Q: The target is a thiosulfate sulfurtransferase from an unclassified Oleiphilus: MSYKCISVPQARSLMREKACSLVDIRDPASFASVNIEGSVHISNDNVQQYLSDMDKEKPLIVVCYHGNSSQGAAEFFASQGCREVYSLDGGFVEWQQGD
The starting binder is a nanobody: EVQLVESGGGLVQPGGSLTLSCAASGFTFSDFTMAWYRQAPGKKRELVAGISTRGNTLYADSVKGRFTISRDNAKNSVYLQMNSLRAEDTAVYYCAAGDAKRGSFWWDLKYWGQGTLVTVSS

This is the structural model for those sequences.
């Protein structure tokens, strides 16, 4: 299984058409300060529980700061059985600019 | 300098058990996320088990119920107890580490040991 990279406009379009899961892997302080509505903060401490609780058939969008480290995380989620996984190009920084 | 040294590999029969150890030096061990990876010949390296600085664990589906990861911060060591071993567990096993203060995840660890070979064969 593998993931795909998705642009901010593509992600906004997907979220309008389907119920999506959103996860944010930025540091806790940055997530607490500002984040994408509906996103869940993920760390090594809660990822096992999150995988246990999530609907793996829903599209999953993985967000970091700039879209680089979210690619490794997206590959990881795909390896854990998530059926449709995206890494957000440009990350939270680009998402915020387009709101 | 960061060093991770694995030990405990060897030849074992199917159904047997082994305990792998990884001794760490050159960093504040309690600040680091630790993991075991393995690589069988001709295959990609895969995550076997991870343990966070707080003791939370993650296991690959193929090893759940058979393998247990643990850490001993006083001894700067991480362990992998492997029970009910199967031929498909044959691989070189690697200890890996990442600085939790720098946001390292189990899937993106920076430091790696040289590996210890586990062969499961009758």
């Amino acid at each position: 299984m593998s993931y795909k990279c998705i642009s901010v406009p593509q992600a906004r379009s997907l979220m309008r058409e389907k119920a999506c899961s959103l996860v944010d892997i930025r540091d806790p302080a940055s997530f607490a300060s500002v984040n994408i509505e509906g996103s869940v903060h993920i760390s090594n401490d809660n990822v096992q529980q999150y995988l246990s609780d999530m609907d793996k058939e829903k599209p999953l969008i993985v967000v970091c700061y700039h879209g680089n480290s979210s690619q490794g995380a997206a590959e990881f989620f795909a390896s854990q059985g998530c059926r449709e996984v995206y890494s957000l190009d440009g990350g939270f920084v680009e998402w915020q600019q387009g709101d | 300098e960061v060093q991770l040294v694995e030990s405990g590999g060897g030849l074992v029969q199917p159904g047997g058990s082994l305990t792998l150890s990884c001794a760490a030096s050159g960093f504040t061990f309690s600040d680091f996320t630790m993991a075991w990876y393995r690589q069988a010949p001709g295959k990609k390296r895969e995550l076997v088990a991870g343990i966070s600085t707080r003791g939370n664990t993650l296991y690959a589906d193929s090893v759940k119920g058979r393998f247990t990861i643990s850490r001993d911060n006083a001894k700067n060591s991480v362990y992998l107890q492997m029970n009910s071993l199967r031929a498909e567990d044959t691989a070189v096993y690697y200890c890996a580490a990442g600085d939790a203060k720098r946001g390292s995840f189990w899937w993106d660890l920076k430091y790696w040991g040289q590996g210890t070979l586990v062969t499961v064969s009758s």

A: Every structure and every effect on binding described here is a computed prediction, not a laboratory measurement.

Q: Numbering sequentially along each chain, binder L58 in CDR2 rests against target Q48 and F76. What does L58P mean for target engagement?

A: Weaker engagement is predicted, so the starting design remains the reference, the best so far. The mutant has no reliable placement on the target. Proline may both shorten the side chain's reach and distort the backbone.

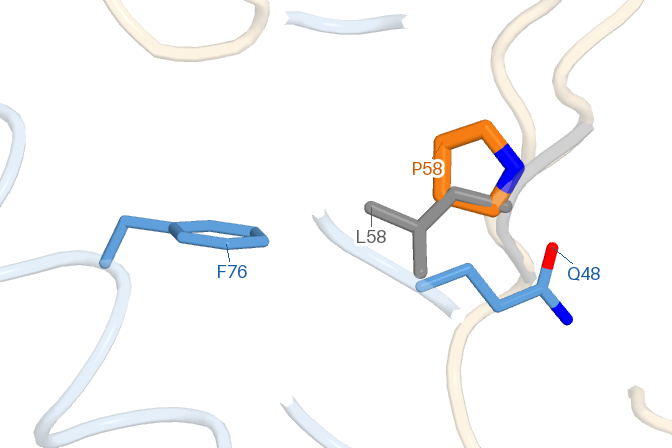
L58P overlaid on the reference pose, with the old side chain in gray, the new one in orange and target Q48 and F76 in blue. Only one of the repeated predictions is pictured each time, with dashes for its possible hydrogen bonds; only those that persist from model to model count as bonds in the text.

Q: Binder F105 in CDR3 lies against target I25 and S43. What's the likely effect of F105L?

A: A predicted gain in binding, and this mutant becomes the reference. Leucine keeps both contacts, and binder W107 now also reaches target V47. A smaller hydrophobic side chain may let the loop settle more snugly.

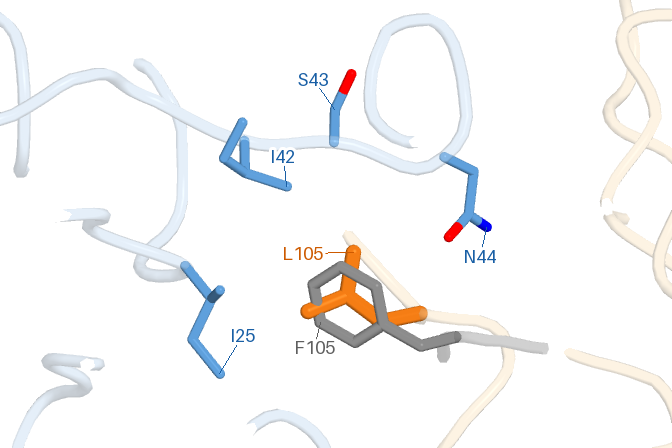
F105L beside target I25, I42, S43 and N44.

Q: Binder K101 in CDR3 has no lasting contact with the target. Would K101R be a gain or a loss?

A: Neither, by prediction, so the reference keeps lysine. Arginine finds no steady partner either, and exchanging positive side chains here probably matters little.

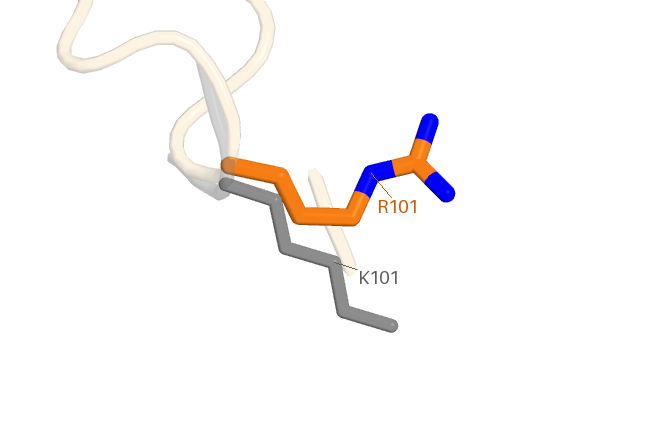
K101R, with no target residue near enough to show.

Q: Binder L105 touches target I25 and S43. If we make L105P, do we lose affinity?

A: Yes, predicted affinity falls, and leucine stays. No dependable bound arrangement emerges. Proline restricts the backbone, which may bend CDR3 away from a shape that fits.

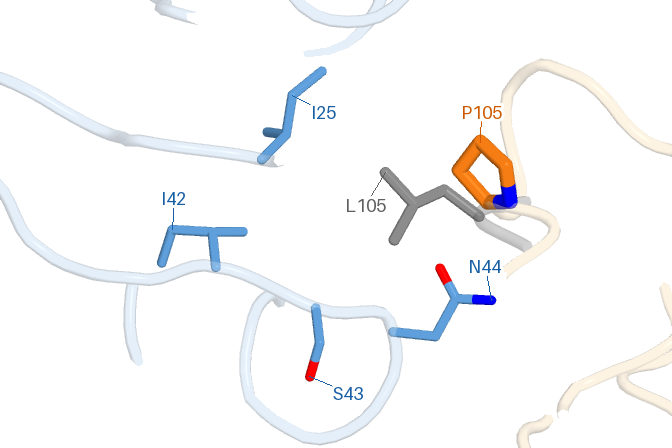
L105P near target I25, I42, S43 and N44.

Q: Binder W106 in CDR3 presses against target N44 and V47, and its backbone hydrogen-bonds to N44. Characterise the effect of W106Q.

A: Very unfavourable: modelled binding suffers badly, and the reference stands. The mutant's position on the target is uncertain. Flexible, polar glutamine is probably a poor cover for the nonpolar target V47.

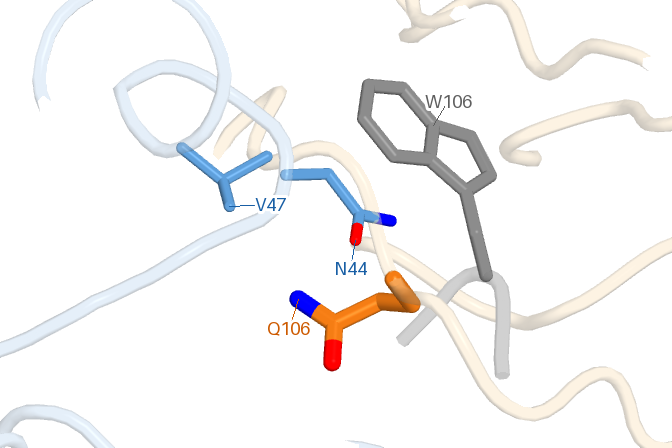
W106Q overlaid on the reference pose, with target N44 and V47.

Q: Binder N56 in CDR2 hydrogen-bonds to the backbone of target D45. Is complex formation favoured or disfavoured by N56S?

A: Favoured in the prediction, so N56S joins F105L in the reference. Serine sits against target D45 and hydrogen-bonds to it. Its short side chain may place a hydroxyl at a good distance from the carboxylate.

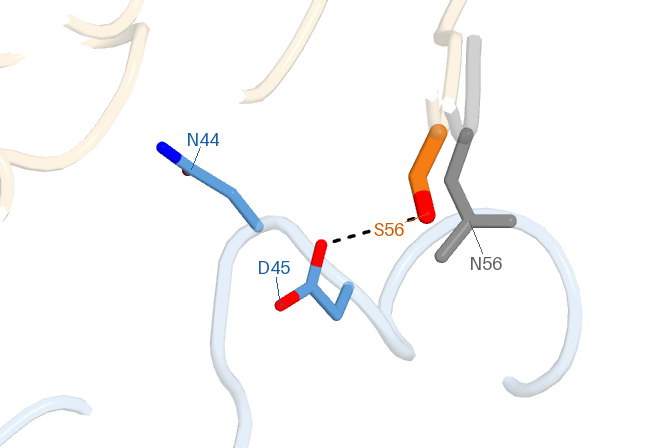
N56S beside target N44 and D45.

Q: Binder W107 in CDR3 nestles among target I42, V47, G72, A73 and F76. Predict the consequence of W107I for engagement.

A: Much weaker engagement is expected, and tryptophan is kept. The complex has no convincing arrangement. Isoleucine is hydrophobic, but probably cannot span this broad, mostly helical patch as the flat indole ring does.

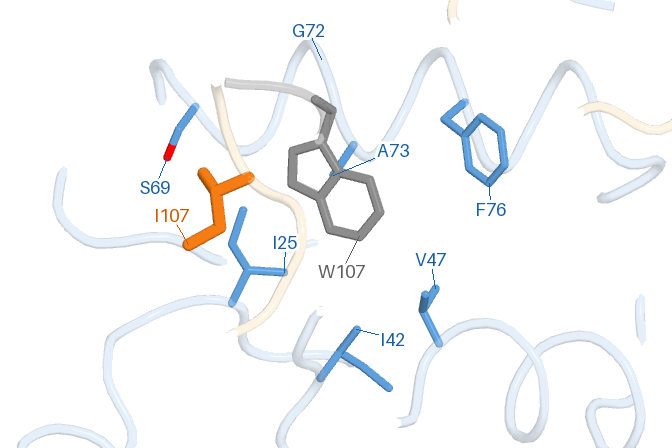
W107I overlaid on the reference pose, with target residues including I42, V47, G72, A73 and F76.

Q: Returning to binder L105, against target I25 and S43, what's the likely effect of L105Y?

A: A predicted loss in binding, so the reference is unchanged. Tyrosine keeps both contacts and adds a hydrogen bond to the backbone of target I25, but binder W107 loses target V47. That contact is also missing with phenylalanine at 105, suggesting that a ring here hinders the seating of W107.

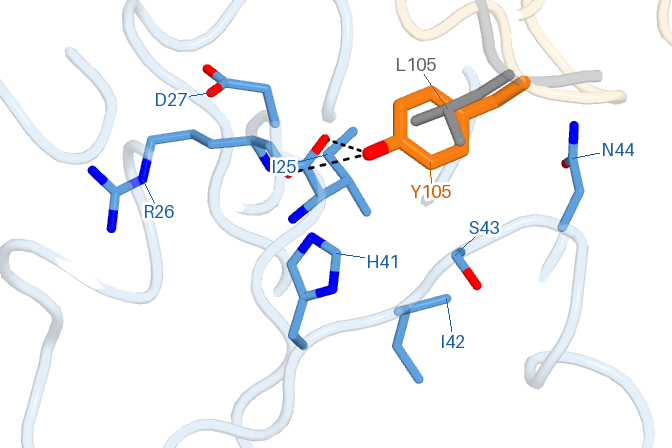
L105Y among target residues including I25, I42, S43 and N44.

Q: Binder T33 in CDR1 hydrogen-bonds to target N44. Would T33V be a gain or a loss?

A: A computed loss, and threonine stays. Valine only grazes target N44. Binder W106 gains hydrogen bonds to N44 but loses target V47, while binder W107 picks up target I25. Since valine is shaped like threonine, the missing hydroxyl is the likely cause.

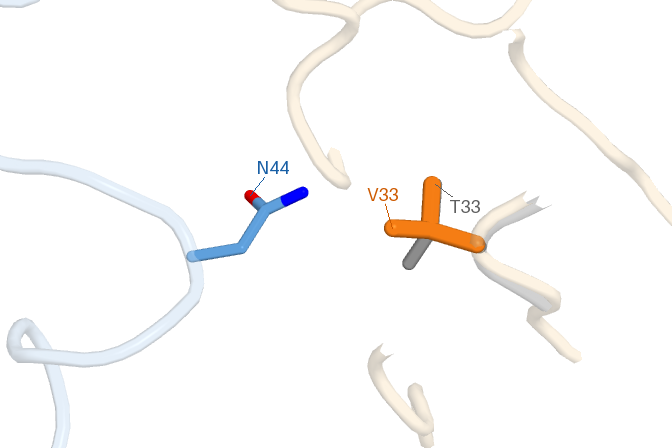
T33V beside target N44.

Q: Binder L58 now contacts target V47, Q48 and F76. If we make L58E, do we lose affinity?

A: Yes, predicted affinity falls sharply, and the substitution is dropped. The mutant cannot be placed with confidence. Burying a negative charge against the nonpolar target V47 and F76 would probably be costly.

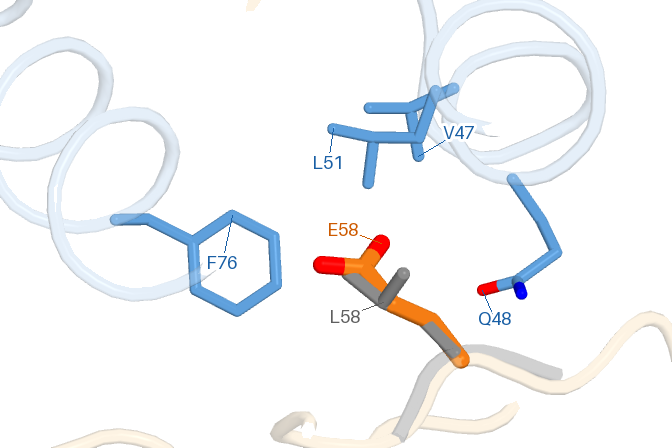
L58E overlaid on the reference pose, with target V47, Q48, L51 and F76.

Q: Binder S104 in CDR3 hydrogen-bonds through its backbone to target N44. How would you characterise S104N?

A: Unfavourable: predicted binding suffers, so serine remains. The backbone bond survives, and binder R54 gains contact with target D45. These contacts do not explain the loss.

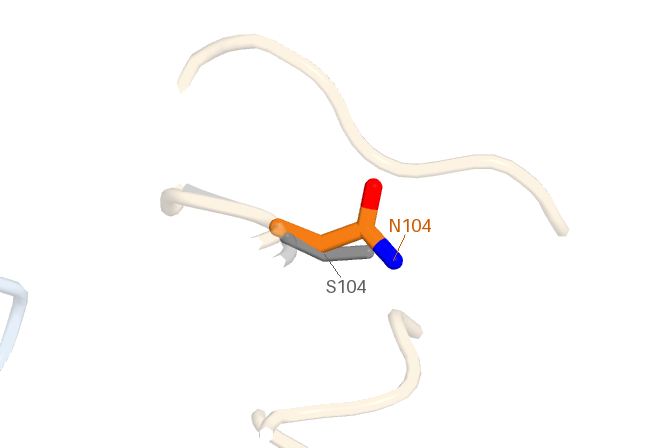
S104N, with no target residue close enough to draw.

Q: Binder W107 covers target I42, V47, G72, A73 and F76. Is complex formation favoured or disfavoured by W107V?

A: Strongly disfavoured in the prediction, and the reference holds. No trustworthy binding geometry appears. As with isoleucine, a small branched side chain probably leaves much of the patch uncovered.

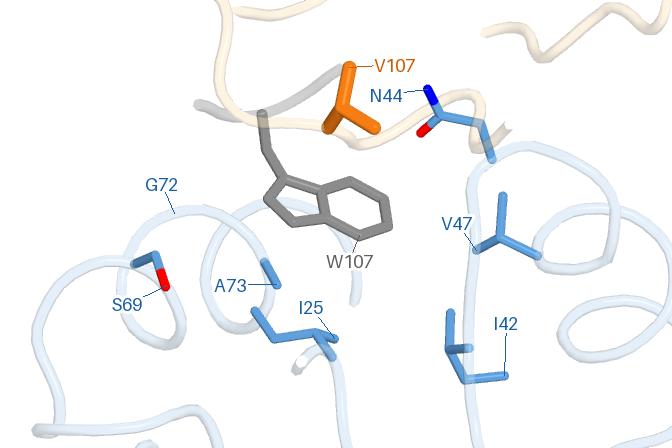
W107V overlaid on the reference pose, with target residues including I42, V47, G72 and A73.

Q: Binder S52 in CDR2 hydrogen-bonds to target D45. Predict the consequence of S52F for engagement.

A: Far weaker engagement is predicted, so serine is retained. How this mutant would sit is unclear. Phenylalanine removes the hydroxyl and probably crowds the place where target D45 meets CDR2.

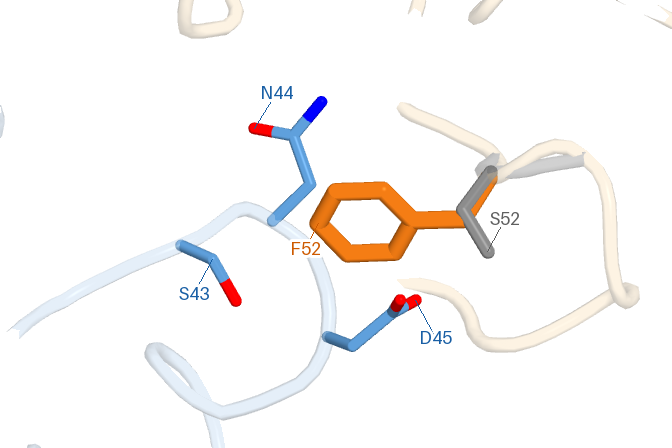
S52F overlaid on the reference pose, with target S43, N44 and D45.

Q: What's the likely effect of T33M, replacing the binder threonine that hydrogen-bonds to target N44?

A: A loss in modelled binding, and it is not carried forward. Methionine hardly meets N44, and binder S52 and S56 both lose their hold on target D45. As with valine the hydroxyl is gone, and the longer side chain may also push CDR2 away.

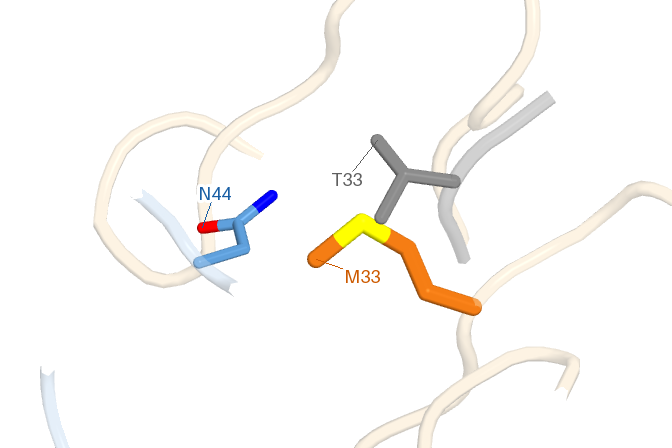
T33M beside target N44.

Q: Binder W106 lies on target N44 and V47, with its backbone bonded to N44. Would W106H be a gain or a loss?

A: A large predicted loss, leaving the reference as it is. No well-defined complex results. Histidine is aromatic but small and polar, so it may share glutamine's mismatch with target V47.

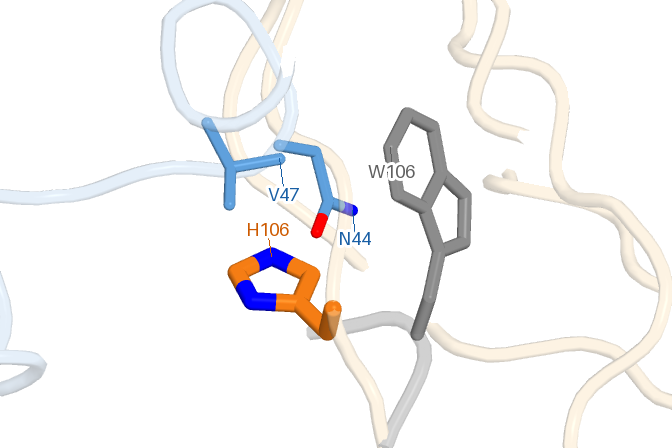
W106H overlaid on the reference pose, with target N44 and V47.

Q: Binder S52 donates a hydrogen bond to target D45. If we make S52N, do we lose affinity?

A: Yes, computed affinity drops steeply, and serine stays. The bound position is again unreliable. Asparagine can donate hydrogen bonds too, so serine's small size and particular geometry seem to matter.

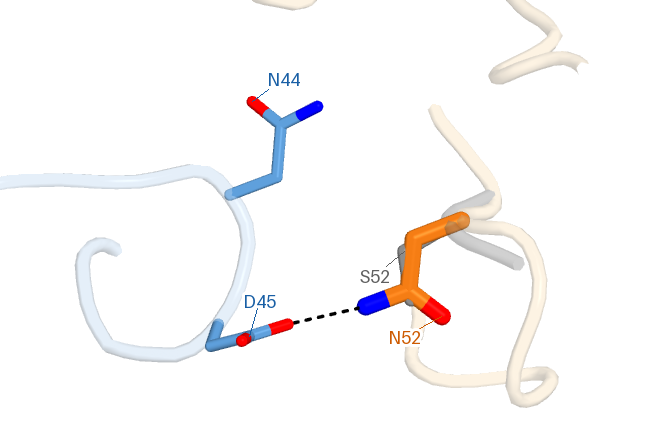
S52N near target N44 and D45.

Q: Characterise the effect of W106F, where the binder's tryptophan touches target N44 and V47 and makes a backbone bond to N44.

A: Very favourable: predicted binding improves greatly, and W106F enters the reference. Phenylalanine keeps the same contacts, so they alone do not explain the gain. Given the glutamine and histidine results, a compact, wholly nonpolar ring may fit best.

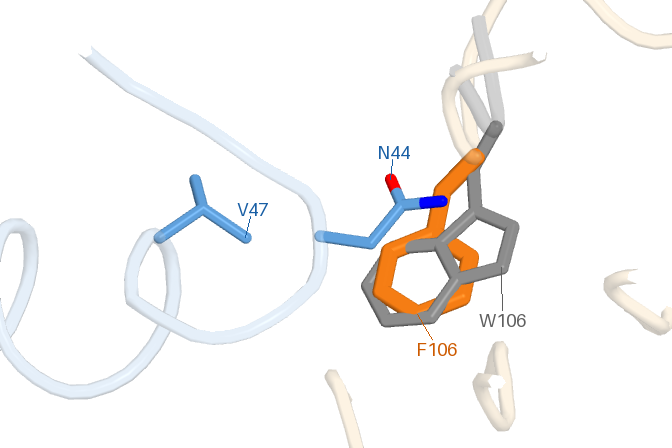
W106F beside target N44 and V47.

Q: Binder S104 has its backbone hydrogen bond to target N44. Is complex formation favoured or disfavoured by S104T?

A: Neither; predicted formation is about the same, and the reference keeps serine. Threonine preserves the backbone bond, and its extra methyl group appears to be tolerated.

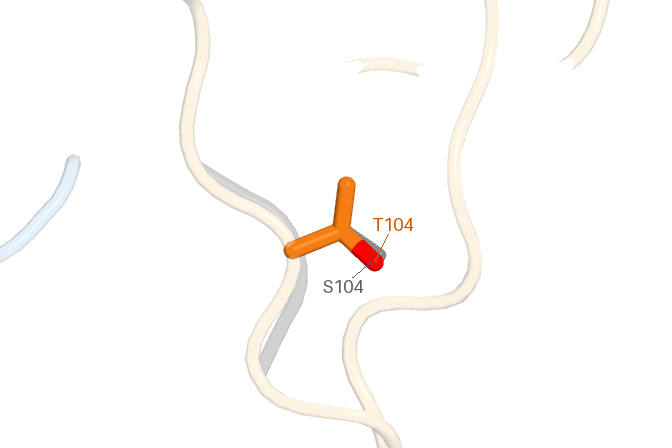
S104T, with no target residue near enough to appear.

Q: Binder L58 sits against target V47, Q48 and F76. Predict the consequence of L58T for engagement.

A: Much weaker engagement is expected, so leucine stays. Threonine hydrogen-bonds to target Q48 and touches F76, but no longer reaches V47. The backbone of binder Y59 switches its bond from target Q48 to Q80, and binder D61 loses both its salt bridge to target K56 and its backbone bond to Q80. Binder K64 gains a bond to target Q80, and binder R54 gains contact with target D45. These additions apparently cannot replace leucine's hydrophobic reach and the contacts around it.

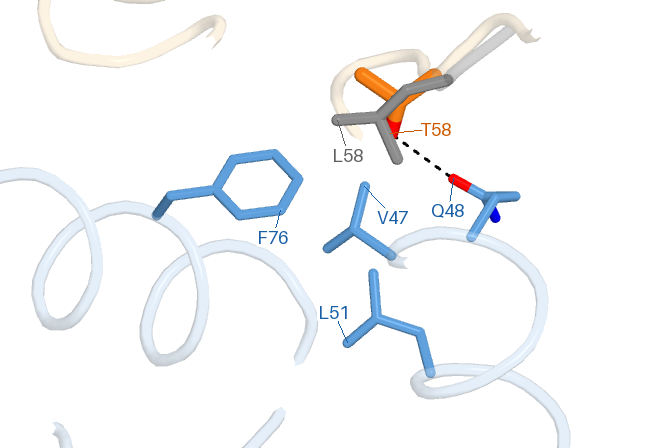
L58T among target V47, Q48, L51 and F76.

Q: Which design is best overall?

A: The one carrying N56S, F105L and W106F: EVQLVESGGGLVQPGGSLTLSCAASGFTFSDFTMAWYRQAPGKKRELVAGISTRGSTLYADSVKGRFTISRDNAKNSVYLQMNSLRAEDTAVYYCAAGDAKRGSLFWDLKYWGQGTLVTVSS
It is predicted to bind far better than the starting design, with moderate confidence in the modelled interface.

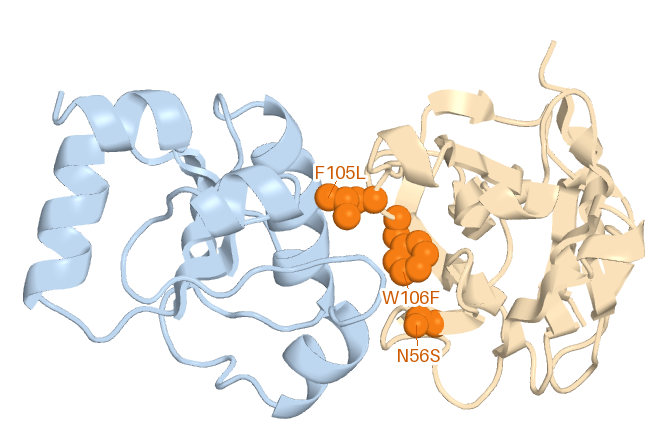
The whole final complex, with the target in pale blue, the binder in pale orange and the N56S, F105L and W106F side chains as orange spheres.

Q: What does this target want from a binder?

A: The predictions favour hydrophobic side chains of the appropriate size around a polar centre. Binder position 105 does best with leucine against target I25 and S43, and 106 with phenylalanine against target N44 and V47. Binder 107 favours broad tryptophan across target V47, G72, A73 and F76, and 58 favours leucine on target V47, Q48 and F76.

At the centre, small hydroxyl side chains are preferred: binder T33 for target N44, and binder S52 and S56 for target D45. The binder backbone at 104 and 106 also bonds to N44. Salt bridges from binder R54 to target D45 and from binder D61 to target K56 appear in the modelled complex, though no substitution tests them directly.

The predictions argue against proline at binder 58 or 105, polar replacements at 58 or 106, rings at 105, small branched side chains at 107, extra bulk at 52, asparagine at 104 and removal of the hydroxyl at 33.